The starting design is a 121-residue nanobody that sits against the strands and loops of a T9SS type A sorting domain-containing protein from a candidate division WOR-3 bacterium, using its CDR2 and CDR3 loops and part of its framework. All structures and binding outcomes here are computed predictions, not measurements.

Target sequence: MPPEIYPNPAKTYCAIRLLPTADRQSALGGLKIFNVSGKLIKEVALTGTDREIKISLKGINPGIYFLRLGTETKKFLVVKKGSHPI

Starting nanobody: QVQLQESGGGVVGPGGSLRLACAFSGRTSSITIMAWFRQTPGEERDFVAAIELGNGVTSYGDFVEGRFTITRDNAKNTVNLQMNFLKPEDTADYYCAAVVQVSPNNDDLYWGQGTQVTVSS

The two are predicted to dock like this:
Amino acid sequence: MPPEIYPNPAKTYCAIRLLPTADRQSALGGLKIFNVSGKLIKEVALTGTDREIKISLKGINPGIYFLRLGTETKKFLVVKKGSHPI
Amino acid sequence: QVQLQESGGGVVGPGGSLRLACAFSGRTSSITIMAWFRQTPGEERDFVAAIELGNGVTSYGDFVEGRFTITRDNAKNTVNLQMNFLKPEDTADYYCAAVVQVSPNNDDLYWGQGTQVTVSS
Repeated sequence: MPPEIYPNPAKTYCAIRLLPTADRQSALGGLKIFNVSGKLIKEVALTGTDREIKISLKGINPGIYFLRLGTETKKFLVVKKGSHPI
Repeated sequence: QVQLQESGGGVVGPGGSLRLACAFSGRTSSITIMAWFRQTPGEERDFVAAIELGNGVTSYGDFVEGRFTITRDNAKNTVNLQMNFLKPEDTADYYCAAVVQVSPNNDDLYWGQGTQVTVSS
């Protein structure tokens, strides 16, 4: 079952729901977030018991990012929270 | 399996306006996000704007400061970038990009060829 990133668009965090055993085996190598240039932005170590991982996006600029989990890659959109003072 | 074609670039004076368009074709039902980036020589591509096709939510880079608007034309399979109050620092190659769901577990990012915008005094 495909990983699901939420909320999408993301503001201050994103989360990914890990499915039963097969997805957890893919996740043993950890979770990585890259920008469109391929630069590693964040890396999270996972355990075989995690069912949902929340990842802070504080300090990350608005844009398109991709999340890699094992061989799977999902892209998501980051929007700026509270950007309306302007 | 997605093709992107930018248009609308050109030369304009400071304070001027341009409207960029990106036509997308091919397996368009798999596109989830359309976006614009820009690049100057020697720099990495910088995020300009994006629109999520499913819900219409938009995001803009901080430097946009309300001057640009991304919109979708559902009837023509295009997204447009209206650029107002252009400054010399907006001079760049502007690239259309599409996020495509290539399989249930994988997304990919496709790029257009770019269109040059030059803002000169």

Numbering is sequential along each chain and follows no antibody scheme. In CDR3, Asp107 pairs backbone to backbone with target Thr73 and forms a salt bridge with target Lys74. In CDR2, Glu52 hydrogen bonds to target Asn8, and Ser59 to the backbone of target Val78. Framework residues Phe37, Phe47 and Trp111 cover a largely nonpolar target patch of Val36, Pro62, Gly63 and Ile64.

What do T58M in CDR2 and N105M in CDR3 do to the starting design?

Result: Predicted binding is stronger, and this variant becomes the running best. Met105 gives up the asparagine's hydrogen bond to target Glu72 but still lies against target Pro2 and Glu72. New backbone hydrogen bonds join it to target Thr73, and binder Pro104 to target Lys74. Position 58 only grazes the target before and after. CDR3 may be better seated, but neither edit can be credited alone.

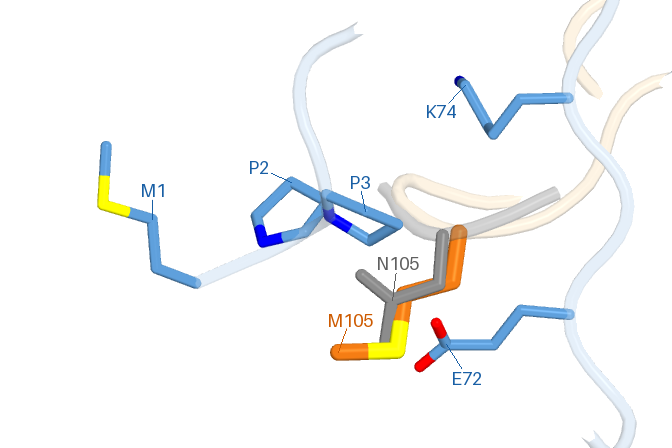
N105M is shown with the old side chain gray, the new one orange, and target residues including Pro2, Glu72 and Lys74 blue. Here and below, any dashes link polar atoms that lie close in one sampled model; the text follows the consensus of the predictions, so the two can differ.

How does the design respond to V99T and L109M, both in CDR3?

Result: There is a large predicted loss, and the variant is dropped. Val99 had rested on target Ile64 and Lys75, and Leu109 on target Val36 and Phe66. The variant cannot be placed reliably, so its contacts offer no explanation.

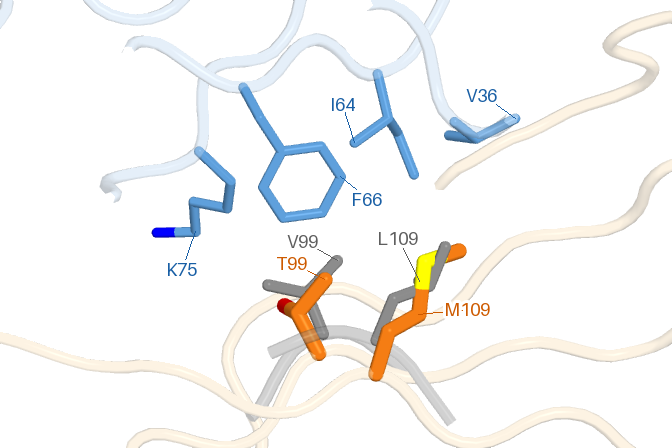
V99T and L109M are laid onto the earlier pose beside target Val36, Ile64, Phe66 and Lys75.

What about V99T alone?

Result: This is a predicted gain, and Thr99 joins the running best. Threonine keeps valine's branched shape and its contacts with target Ile64 and Lys75, while binder Thr32 now also reaches that lysine. A hydroxyl may suit this border between nonpolar and charged surface. The previous loss now points to L109M, at least in that pairing.

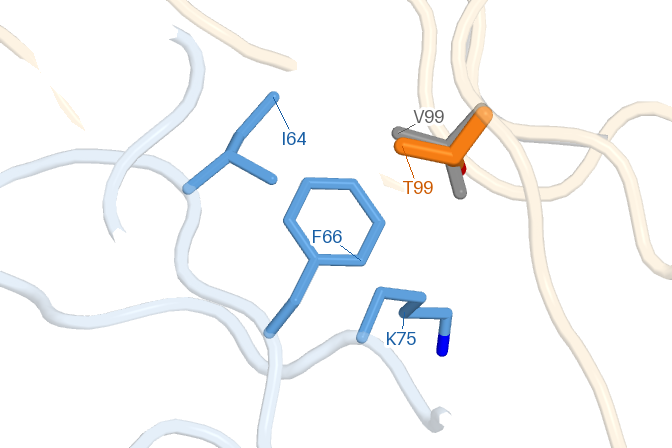
V99T is shown beside target Ile64, Phe66 and Lys75.

What happens with M105Y and D107Q in CDR3?

Result: Predicted binding is far weaker, so neither edit stays. No dependable pose emerges. Glutamine removes the charge that Asp107 offered target Lys74, and tyrosine puts a rigid ring where Met105 met target Pro2 and Glu72. Either could unsettle the loop.

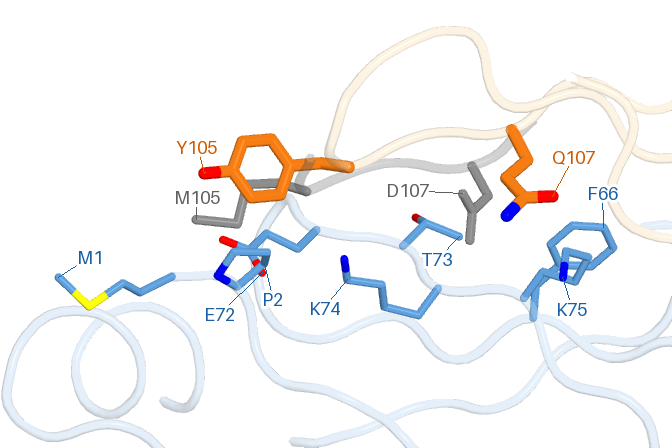
M105Y and D107Q appear near target Pro2, Glu72, Thr73, Lys74 and Lys75.

How do I33V in CDR1 and P104F in CDR3 fare?

Result: The pair brings a large predicted loss and is discarded. Val33 touches the same target residues as isoleucine: Ile64, Lys75 and Leu77. Phe104 stays on target Pro2 but lacks the backbone hydrogen bond to target Lys74. Binder Ser59 and Thr99 also lose target Leu77 and Ile64, respectively. Proline may have held the loop in shape, or the smaller valine may loosen the packing.

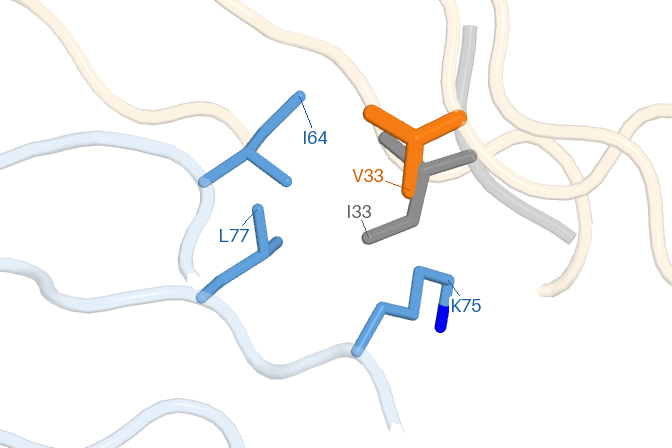
I33V is shown against target Ile64, Lys75 and Leu77.

What follows from S59L in CDR2 together with T99V in CDR3?

Result: Predicted binding is weaker, and the running best stands. Leu59 still contacts target Leu77 and Val79, but has no hydroxyl to bond with the backbone of target Val78. Binder Glu52 loses its bond to target Asn8, although binder Glu44 gains a salt bridge to target Lys39. Val99 keeps threonine's partners but undoes an earlier gain, so S59L cannot take all the blame.

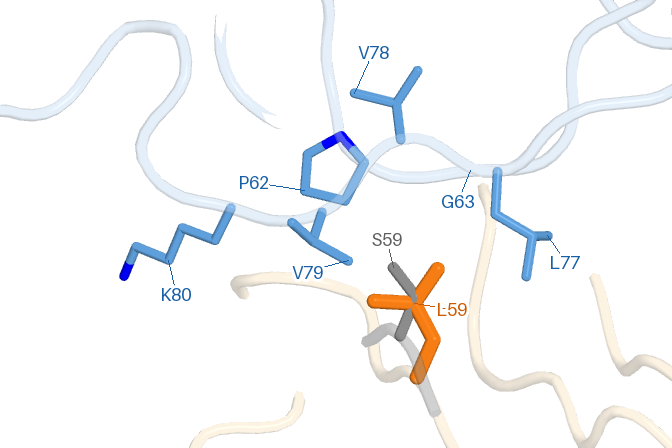
S59L is shown near target Leu77, Val78 and Val79.

What is the effect of E52I in CDR2 with M105N in CDR3?

Result: The predicted loss is large, and both edits are left behind. In the running best, Glu52 bonds to target Asn8 and pairs with the charge of target Lys75. Ile52 trades these for nonpolar contact with target Pro9 and Leu77. Asn105 keeps methionine's contacts and adds a hydrogen bond to target Glu72, making position 52 the likelier cause.

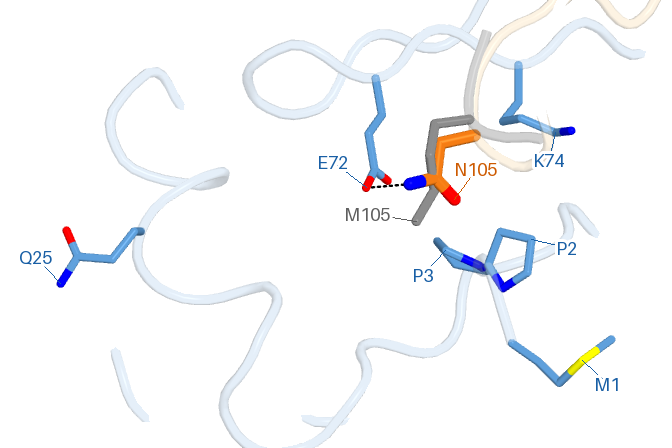
M105N is shown near target Pro2, Glu72 and Lys74.

What does M58I do in CDR2?

Result: Predicted binding is about the same, and Met58 stays. Both side chains merely brush target Val79, which probably leaves little to choose between them.

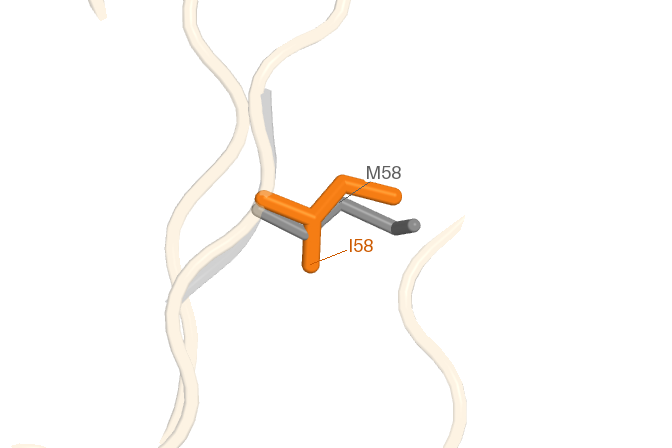
M58I is shown with no target residue close enough to draw.

And A50L, also in CDR2?

Result: Predicted binding is much weaker, so Ala50 is retained. Alanine lies just within reach of target Ile64 and Leu77, and the leucine variant has no trustworthy pose. The light contact may mark a tight space with no room for three more carbons.

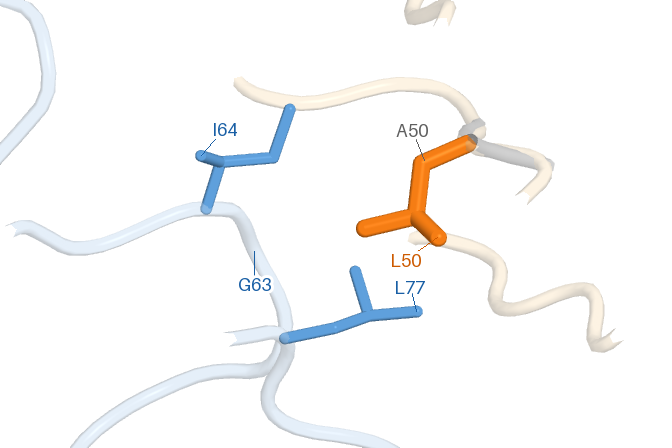
A50L is laid onto the earlier pose beside target Gly63, Ile64 and Leu77.

How do M105D and D107E in CDR3 compare with the running best?

Result: They give a large predicted loss and are not kept. The variant's placement is uncertain. Glutamate preserves the charge of Asp107, but its extra length may misalign the contacts with target Lys74 and Lys75. Asp105, meanwhile, could be repelled by target Glu72. These effects cannot be separated here.

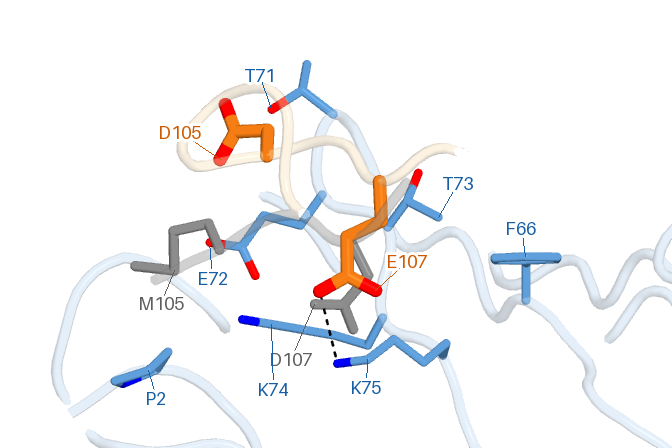
M105D and D107E appear near target Pro2, Glu72, Lys74 and Lys75.

What does M105N do on its own?

Result: Predicted binding is essentially unchanged, and Met105 remains. Asn105 keeps the backbone bond to target Thr73 and adds a hydrogen bond to target Glu72, while binder Pro104 slips off target Pro2. This implicates E52I in the earlier loss, and suggests that the first gain owed something to T58M, though contacts do not show how.

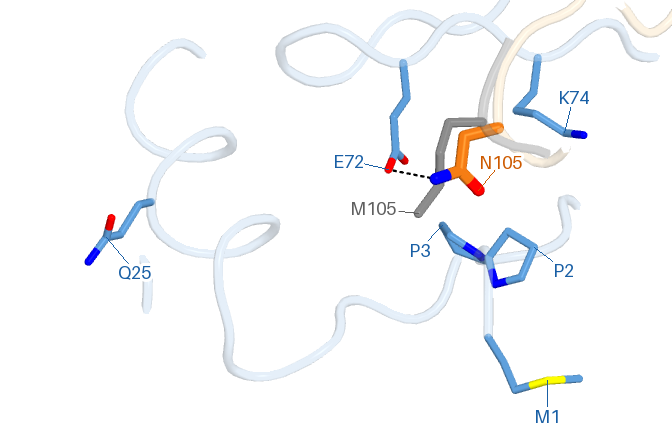
M105N is shown beside target Pro2, Pro3, Glu72 and Lys74.

What if M105N is paired with its neighbour, N106G?

Result: Predicted binding is far weaker, and the pair is set aside. Asn106 had hydrogen bonded to the backbone of target Thr73, which glycine hardly reaches. Asn105 keeps methionine's contacts, but binder Asp107 loses its salt bridge to target Lys74. Since M105N alone was neutral, glycine is the likely cause, perhaps by making the loop too flexible.

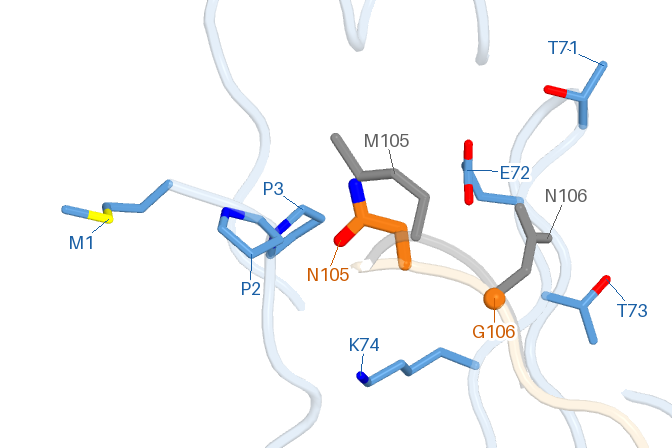
M105N and N106G appear near target Pro2, Glu72, Thr73 and Lys74.

How does N106L fare at that same CDR3 position?

Result: Predicted binding holds about level, and the running best keeps Asn106. Leucine also gives up the hydrogen bond, only skimming target Thr73 and Lys74. That bond therefore seems dispensable, which supports flexibility as the problem with glycine.

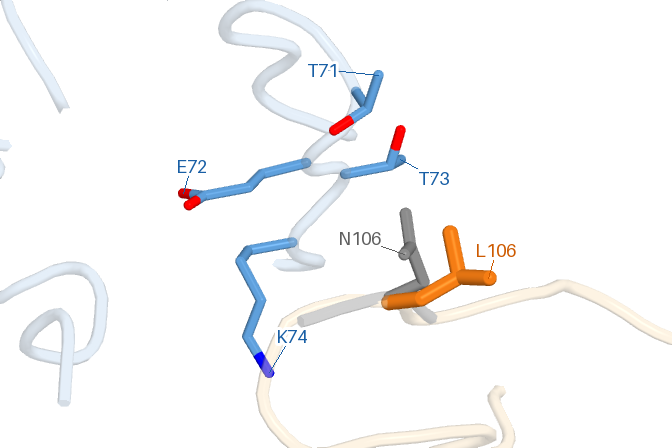
N106L is shown beside target Thr71, Glu72, Thr73 and Lys74.

What comes of I31K in CDR1 and L109I in CDR3?

Result: The variant makes a predicted gain and becomes the running best. Ile31 had no steady partner, whereas Lys31 forms a salt bridge with target Glu4 and a backbone hydrogen bond to target Lys75. Ile109 retains leucine's contacts with target Val36 and Phe66, and binder Asp107 now touches that ring too. Some contacts lapse, including the salt bridge from binder Glu52 to target Lys75. The new charge pair is a plausible contributor, but neither edit is tested alone.

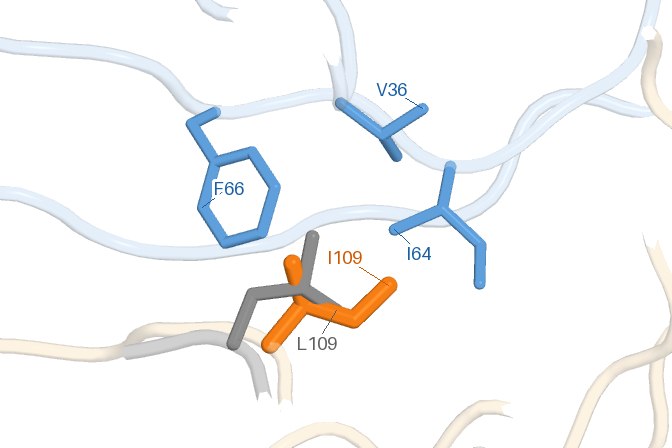
L109I is shown against target Val36, Ile64 and Phe66.

What happens with T99D in CDR3?

Result: A large predicted loss follows, so Thr99 stays. Threonine lay against target Ile64 and Lys75, and the variant finds no reliable pose. Despite the nearby lysine, burying a charge beside isoleucine may be costly, and aspartate lacks the shape that valine and threonine share.

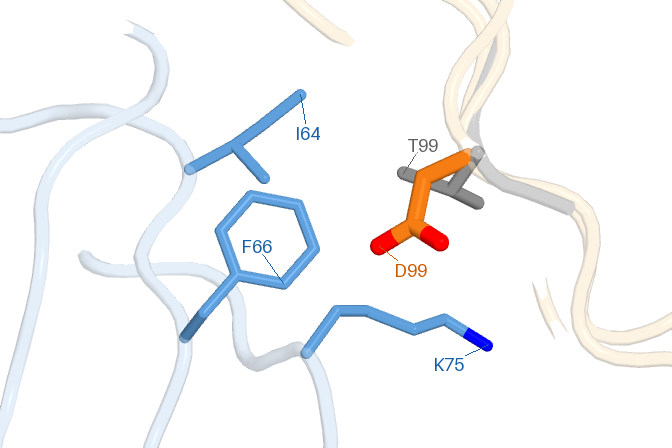
T99D is laid onto the earlier pose beside target Ile64, Phe66 and Lys75.

What does E52S do in CDR2?

Result: Predicted binding is weaker, and Glu52 is kept. Serine loses the hydrogen bond to target Asn8 and finds no steady replacement, probably because it is too short. Binder Asp107 gains a salt bridge to target Lys75 but leaves target Phe66.

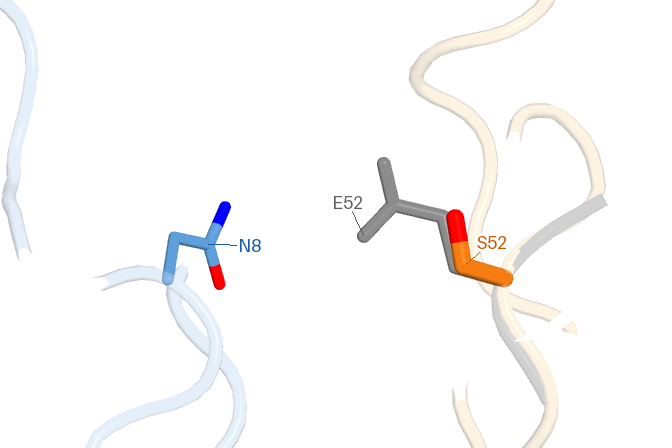
E52S is shown near target Asn8.

The overall best design carries I31K, T58M, V99T, N105M and L109I, and its predicted binding is far stronger than at the start, with a confidently modelled interface.

Final nanobody: QVQLQESGGGVVGPGGSLRLACAFSGRTSSKTIMAWFRQTPGEERDFVAAIELGNGVMSYGDFVEGRFTITRDNAKNTVNLQMNFLKPEDTADYYCAATVQVSPMNDDIYWGQGTQVTVSS

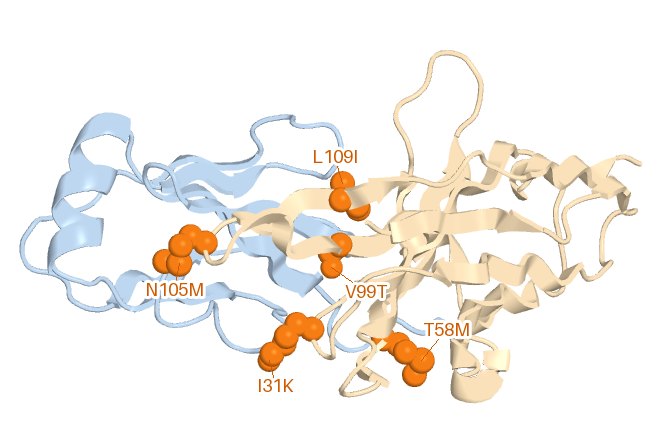
The final complex shows the target in pale blue, the binder in pale orange and the changed side chains as orange spheres.

Against this target, the predictions favor a CDR3 whose backbone pairs with target Thr73, with aspartate at 107 beside target Lys74 and Lys75. Binder position 99 does best with small, branched, uncharged threonine. Position 105 accepts methionine or asparagine, and 106 asparagine or leucine. The nonpolar patch around target Val36 is covered by framework aromatics and by isoleucine or leucine at 109. Around this core, the predictions favor a long polar Glu52 reaching target Asn8 and a small Ala50. Paired edits give less certain support to Lys31 facing target Glu4, Ser59 bonding to target Val78, and a nonpolar residue at 58.

The predictions disfavor bulk at binder position 50, a short or nonpolar side chain at 52, negative charge at 99, and probably glycine at 106 and methionine at 109. Edits to binder Ile33, Pro104 and Asp107, and tyrosine or aspartate at 105, come with large predicted losses only in pairs, so they call for caution without being individually ruled out.